# Side-chain swaps in a nanobody against an anti-sigma factor antagonist

The target is an anti-sigma factor antagonist from Streptomyces.

Target sequence: MFSIEVRSTAPASVLVVRGELDFDSVVQLDEAAARLLDEADGQGALVVVDCTALDFCDSSGIGCFVRIYQRLAAHGGELRLAAVPATVARAFSLTGLDQAIGVHGTMEAALASGSGGHGSDSGGSAPSASLSAER

Starting nanobody (numbered sequentially, not by an antibody scheme): EVQLVESGGGVVQPGRSLRLSCAASGFTQYYPFLHWVRQAPGKGLEWIGWIDEDGIKLYNPSLKSLVTISRDDSTNTLYLQMNSLRAEDTAIYYCARTQFSRDYVFFIYWGKGTLVTVSS

In silico complex, binder last:
Amino acid sequence: MFSIEVRSTAPASVLVVRGELDFDSVVQLDEAAARLLDEADGQGALVVVDCTALDFCDSSGIGCFVRIYQRLAAHGGELRLAAVPATVARAFSLTGLDQAIGVHGTMEAALASGSGGHGSDSGGSAPSASLSAER
Amino acid sequence: EVQLVESGGGVVQPGRSLRLSCAASGFTQYYPFLHWVRQAPGKGLEWIGWIDEDGIKLYNPSLKSLVTISRDDSTNTLYLQMNSLRAEDTAIYYCARTQFSRDYVFFIYWGKGTLVTVSS
């Protein structure tokens, strides 16, 4: 079961996600983000996704995060991810999502980073190439 | 059986553009992410970006302004367009395919690479 709770906390909107983000559930997240963009009415929106209870995220989920990131950036906004469980964080690392989208250890860090604390500052290291020999 | 073959590498002058190709075969009807990755002499792998089955693209932020990834589904070919090449862009360029199961068993398939040398 996948669910989203929306919290409007200036200066950020928070999407609290729970369960499995996959082909069947990505539409819920996409629609929630679209409503936040509409409410921003051309102003830059800061959206933080609380991933504490995100149990699973497949390639559809990763694509959904990237799509939302690009829409927010196109309107002067920003997407941040917070408190990503270790199992999901590995998928983010392997696909390079954490190279482009800010991933923060806690919600507090994600909300406080208006003066800094952007996502990954790394020089664009390859997704986990160390796994290439495991076939 | 997955096969990835890069082509289009060679020696180019600084400031020029180059398009690399990756012929892909043996894919199932979906493949989550197709990547370009490079390795400069004596350096580690540097991820350039990916394109997924829906055409969504993600780039390394440090390279975003210099490169464009595209895909032609009719020929099953992945492309990397590079502009305003510099000496530091000298590298072996690989295409790669990644996928993972629901249990997060990660699979990566690499091409053999194509060498790009940017030299005046």

Every structure and binding outcome here is a computational prediction, and none comes from an experiment.

## Round 1: F33H

F33H, in CDR1, is predicted to be deleterious. In the starting design, which is the first baseline, binder Phe33 rests against the target's helical residues Ser59, Ile62 and Thr95. With histidine, the nanobody cannot be placed reliably on the target. A polar ring is probably a poorer partner for the aliphatic side chain of target Ile62, and the swap is dropped.

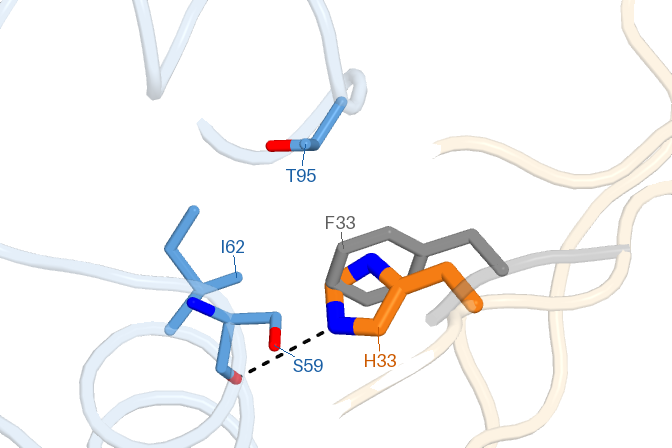
F33H, with the old side chain in gray, the new one in orange, and target Ser59, Ile62 and Thr95 in blue. Throughout, dashed lines are the polar contacts of just the one model drawn; the text follows the consensus of the predictions, so the two can differ.

## Round 2: F33L+F100N

With F33L+F100N, the modelled interaction gets weaker. Binder Phe100, in CDR3, normally lies against target Asp58, Ile62 and Ala91, so this pair removes both phenyl rings around target Ile62. No dependable pose emerges. Lost hydrophobic cover is a plausible cause, though the blame cannot be divided between the swaps. Neither is kept.

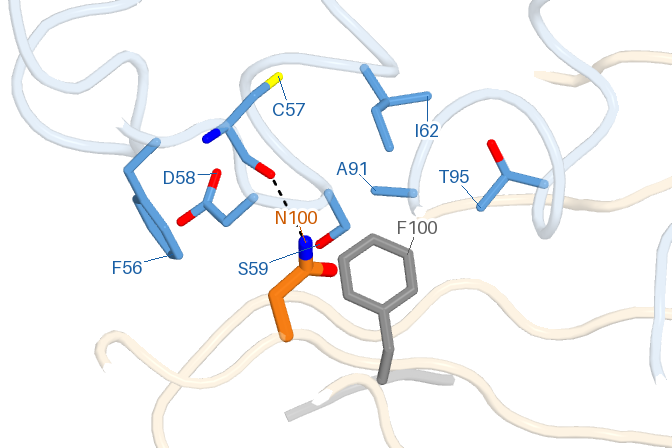
F100N beside target Asp58, Ile62 and Ala91.

## Round 3: L58W

The predicted effect of L58W is strongly negative. Binder Leu58, in CDR2, contacts target Val66 and Ala100, small nonpolar residues on separate helical stretches. The tryptophan variant has no trustworthy placement, so there are no new contacts to inspect. The bulky indole may be hard to accommodate in this particular background. The baseline stands.

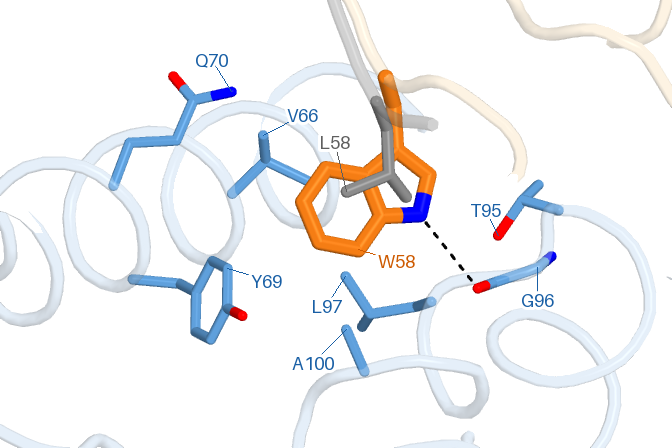
L58W among target Val66, Tyr69, Leu97 and Ala100.

## Round 4: L58Y+R102F

L58Y+R102F is predicted to be highly deleterious. Tyrosine puts a ring and a hydroxyl where binder Leu58 meets target Val66 and Ala100. In CDR3, phenylalanine removes the charge of Arg102, which grazes target Glu20, Asp22 and Phe56. A poorly placed hydroxyl or lost attraction to the acids could each hurt, but the complex is too uncertain to tell. Both swaps are discarded.

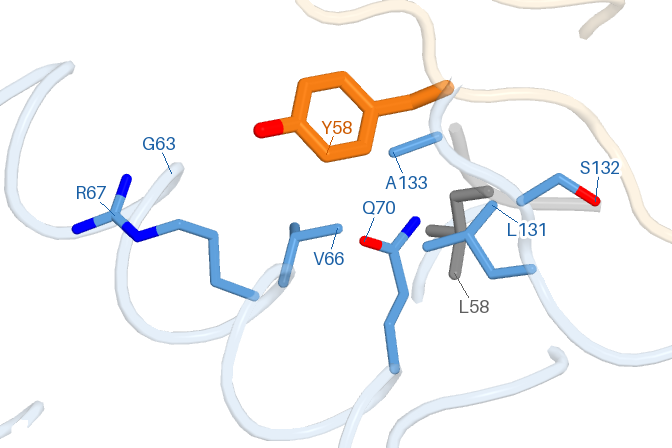
L58Y with target Val66, Arg67, Gln70 and Leu131.

## Round 5: K57H

The modelled interaction weakens with K57H in CDR2. Binder Lys57 hydrogen-bonds to target Gln70 through its backbone, which histidine could in principle do too. The variant settles into no clear pose, and the contacts do not explain the loss. Lysine stays.

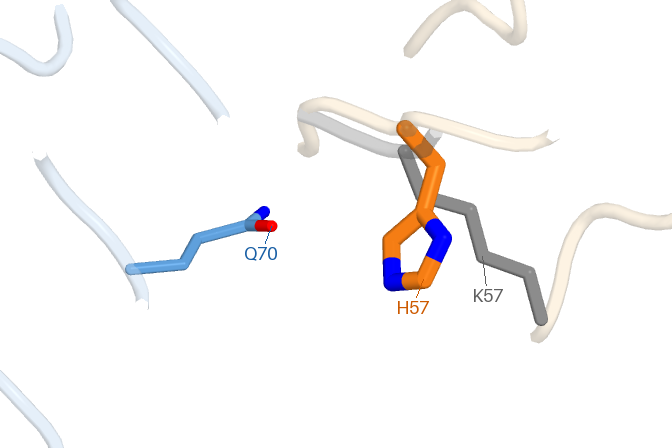
K57H next to target Gln70.

## Round 6: F33M+F107R

F33M+F107R is predicted to be neutral. Binder Met33 still reaches target Ser59 and Thr95 but loses Ile62, while CDR3 position 107 makes no consistent contact as either residue. Elsewhere, binder Arg102 gains a salt bridge to target Asp22, and binder Val37 and Leu58 pick up target Leu131 and Leu97, respectively. Binder Trp47 loses target Pro127.

Flexible, nonpolar methionine may be a passable substitute for the ring, or the gains may offset a loss. The baseline does not change.

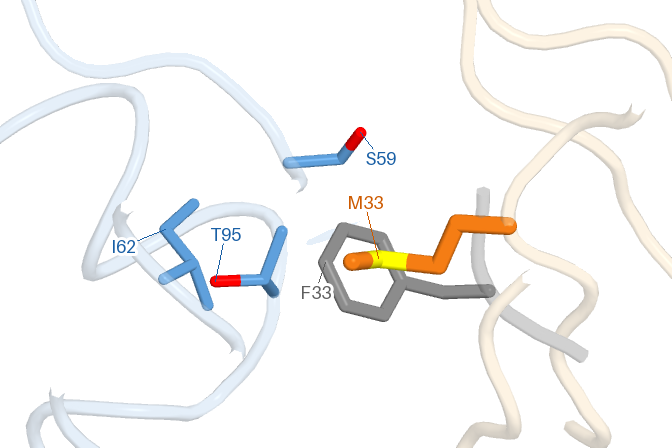
F33M with target Ser59, Ile62 and Thr95.

## Round 7: I56L

I56L, in CDR2, has a positive predicted effect. Leucine lies along the same helical surface as isoleucine, touching target Gly63, Val66 and Arg67, and binder framework Pro61 gains contact with target Ala100. Moving the side-chain branch one carbon away from the backbone may let the loop sit more comfortably, though the unchanged local contacts cannot confirm that. I56L enters the baseline.

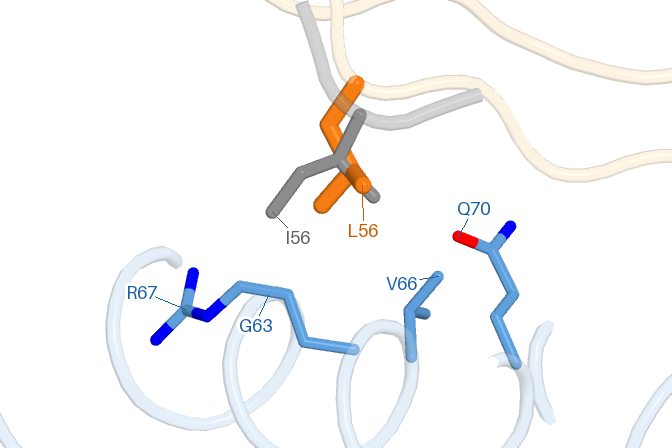
I56L alongside target Gly63, Val66, Arg67 and Gln70.

## Round 8: F33V+F106W

F33V+F106W makes the modelled interaction much weaker. Short binder Val33 no longer holds on to target Ser59, Ile62 or Thr95. In CDR3, Trp106 keeps the contacts Phe106 makes with target Ala91 and Leu94 but loses Arg90. Binder Leu58 and Ile108 gain target Leu97 and Leu94, respectively, while binder Trp110 loses target Leu131.

The vacated patch at binder position 33 is a reasonable suspect, but neither swap is tested alone. Both are dropped.

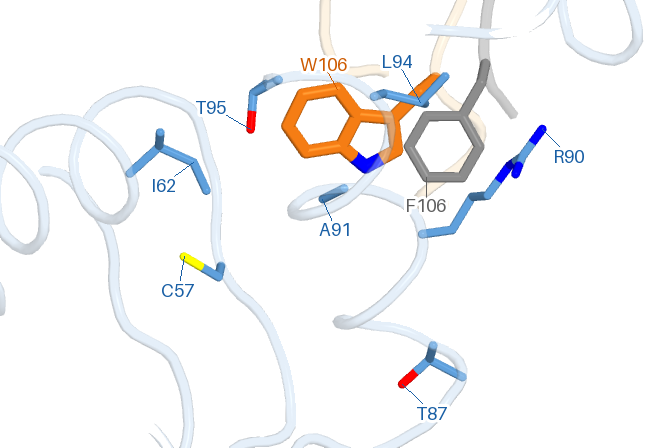
F106W near target Arg90, Ala91 and Leu94.

## Round 9: P32Y

The predicted effect of P32Y, in CDR1, is negligible. Binder Pro32 sits against target Ser59, whereas tyrosine only brushes it. The larger ring finds no new partner, which suggests that this side chain contributes little to the interface. The baseline keeps proline.

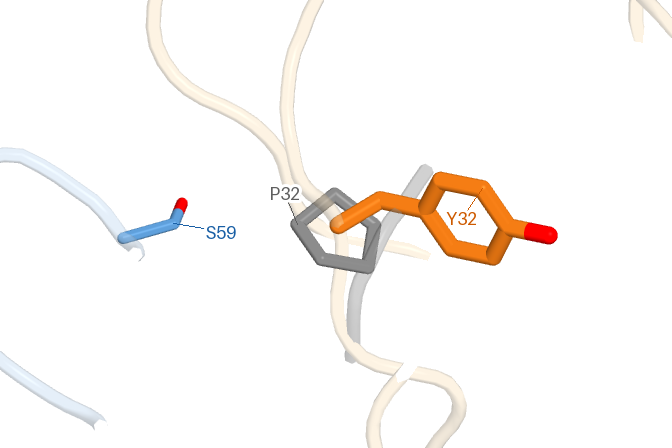
P32Y beside target Ser59.

## Round 10: W50E+Y104W

For W50E+Y104W, the predicted effect is sharply negative. Binder Trp50, in CDR2, covers target Val66 and hydrogen-bonds to the backbone of target Thr95. Binder Tyr104, in CDR3, contacts target Phe56, Thr87 and Ala91 and hydrogen-bonds to the backbone of target Cys57.

Glutamate replaces a large hydrogen-bond donor with a charged acceptor, and tryptophan lacks tyrosine's hydroxyl. Either might explain why no reliable pose is found, and the pair is set aside.

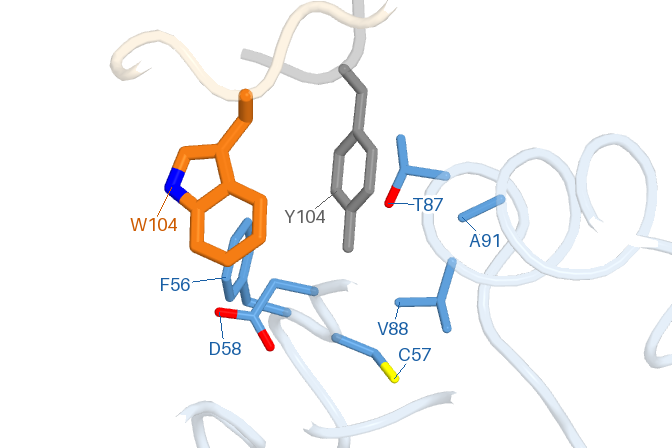
Y104W laid onto the earlier design's pose, with target Phe56, Cys57, Thr87 and Ala91.

## Round 11: I108F

I108F leaves the modelled interaction about as strong as before. Binder Ile108, in CDR3, only skims Ser130, Leu131 and Glu134 in the target's C-terminal tail, while phenylalanine makes fuller contact with target Ser130 and Leu131. The tail is rich in glycine and serine and probably mobile, so leaning on it may earn little. The swap is not retained.

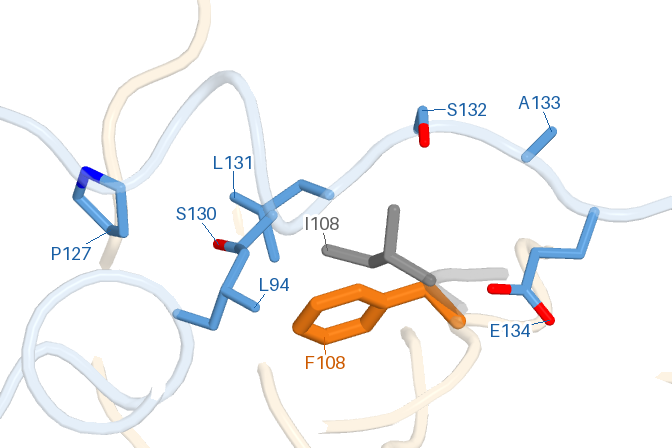
I108F with target Ser130, Leu131 and Glu134.

## Round 12: W50S

W50S is predicted to be severely deleterious. Serine is too small to reproduce the way binder Trp50 spans target Val66 and the Thr95 backbone, and the variant has no convincing placement. This single swap shows that the tryptophan matters in the model, although it does not separate the ring's packing from its hydrogen bond. Trp50 stays.

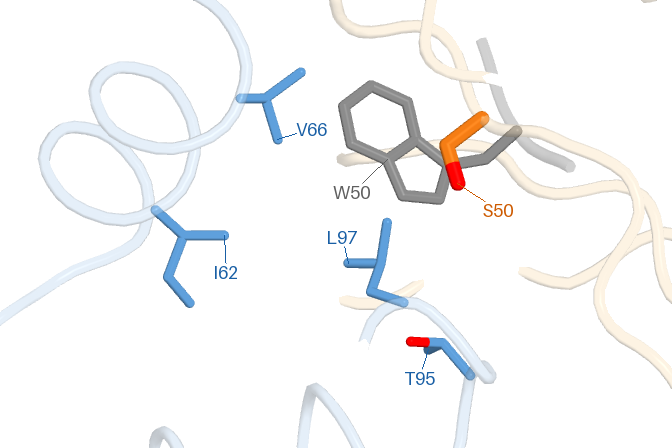
W50S among target Ile62, Val66, Thr95 and Leu97.

## Round 13: L58W

L58W, now on the baseline carrying I56L, is predicted to be neutral. Binder Trp58 keeps leucine's contacts with target Val66 and Ala100, adds target Tyr69, Gly96, Leu97 and Ile101, and hydrogen-bonds to the Gly96 backbone. All this brings no net gain, perhaps because fitting the indole has its own cost, so the swap is not adopted.

The same swap is strongly negative in round 3, and the backgrounds differ only at binder position 56. What CDR2 tolerates at one position appears to depend on its neighbors.

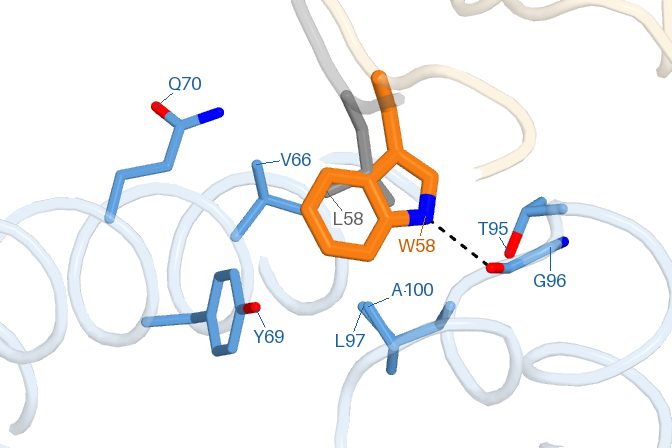
L58W with target Val66, Tyr69, Gly96, Leu97 and Ala100.

## Round 14: I108N

With I108N, the modelled interaction gets stronger. Binder Asn108 trades isoleucine's faint tail contacts for an equally faint one with target Arg135. The larger changes lie elsewhere in CDR3. Binder Val105 gains a backbone hydrogen bond to target Arg90 and contact with target Ala91. Meanwhile, binder Tyr104 leaves target Phe56 and Thr87, and binder Phe106 leaves target Leu94.

The benefit therefore looks indirect: a small polar residue may let CDR3 settle differently against the target helix. I108N joins I56L in the baseline.

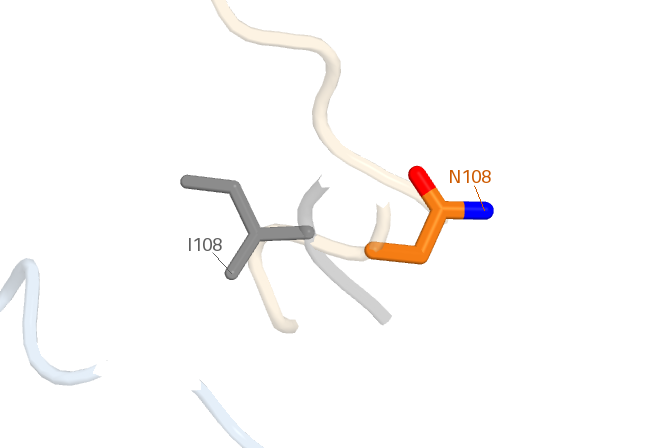
I108N, with the old binder laid onto the new pose and no target residue near enough to draw.

## Round 15: L56N

L56N has a large negative predicted effect. Binder Asn56 keeps target Arg67 but loses Gly63 and Val66, and a new contact between binder Trp50 and target Ile62 does not compensate. Asparagine is roughly leucine's shape, so polarity is the likely problem: an amide gains little from a glycine and valine surface in return for shedding water. Leucine is retained.

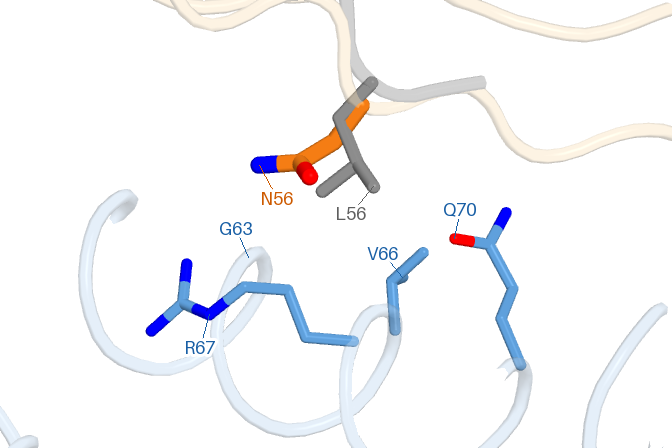
L56N alongside target Gly63, Val66, Arg67 and Gln70.

## Round 16: L58T

The modelled interaction becomes far weaker with L58T. In this baseline, binder Leu58 bridges target Val66, Leu97 and Ala100. Threonine is shorter, more polar and beta-branched, and probably cannot fill that nonpolar patch, though there is no dependable pose to check. The swap is rejected.

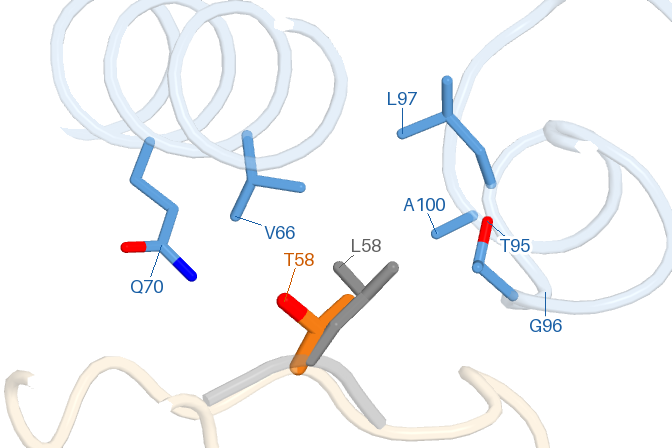
L58T laid onto the earlier design's pose, with target Val66, Leu97 and Ala100.

## Round 17: P32E+L58F

P32E+L58F is predicted to be beneficial. Binder Glu32 makes only glancing contact with target Ser59, less than proline does. Binder Phe58 keeps target Val66, Leu97 and Ala100 and extends to target Tyr69 and Gly96.

A phenyl ring may fill this patch better than leucine without tryptophan's bulk or tyrosine's hydroxyl. The contacts point toward that explanation, but neither swap is isolated, so the credit belongs to the pair. Both are carried forward.

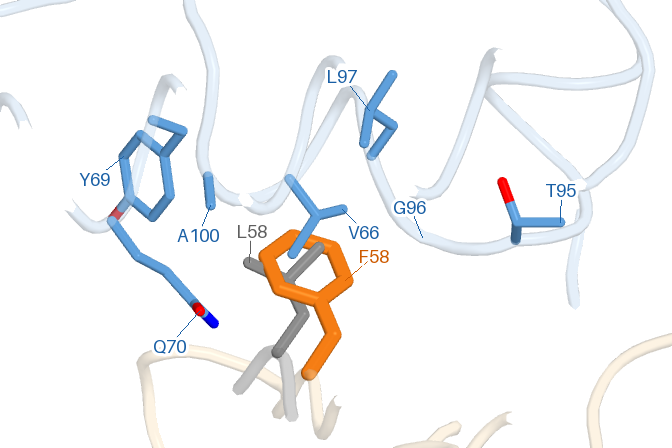
L58F among target Val66, Tyr69, Gly96, Leu97 and Ala100.

## The resulting design

The best design carries P32E+I56L+L58F+I108N. Its modelled interaction is far stronger than that of the start, and its interface is predicted with confidence.

Final sequence: EVQLVESGGGVVQPGRSLRLSCAASGFTQYYEFLHWVRQAPGKGLEWIGWIDEDGLKFYNPSLKSLVTISRDDSTNTLYLQMNSLRAEDTAIYYCARTQFSRDYVFFNYWGKGTLVTVSS

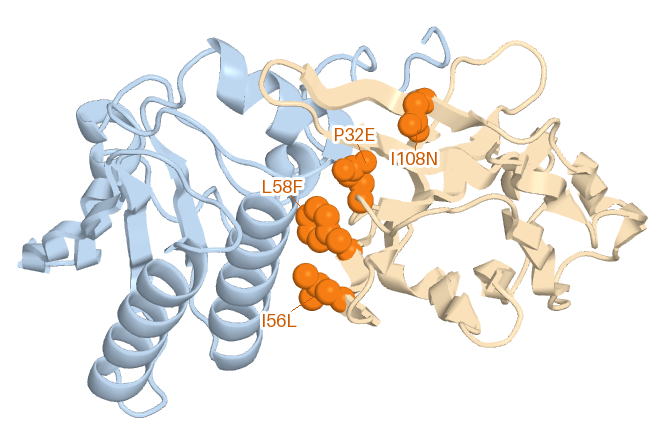
The whole final complex, with the target in pale blue, the binder in pale orange, and side chains that differ from the start as orange spheres.

## What this target wants from a binder

The predictions favor a nonpolar CDR2 face around target Val66. That means tryptophan at binder position 50, which also hydrogen-bonds to the target Thr95 backbone, and leucine at 56. At 58 they favor leucine or, together with Glu32, phenylalanine. Binder Lys57, whose backbone bonds to target Gln70, is preferred over histidine.

Around target Ser59, Ile62 and Thr95, the favored arrangement keeps binder Phe33 and Phe100, although methionine at 33 is tolerated in one pairing. In the final model, binder Val105 and Phe107 also cover target Leu94, binder Arg102 forms a salt bridge with target Glu20, and binder Asn60 hydrogen-bonds to target Gln99. None of these supporting contacts is tested alone. At binder position 108, the predictions prefer asparagine to isoleucine or phenylalanine, while position 32 appears permissive.

They argue against small or polar replacements at binder positions 33, 50, 56 and 58. They also give no reward for contact alone: neither tryptophan at 58 nor a ring against the target's tail improves predicted binding.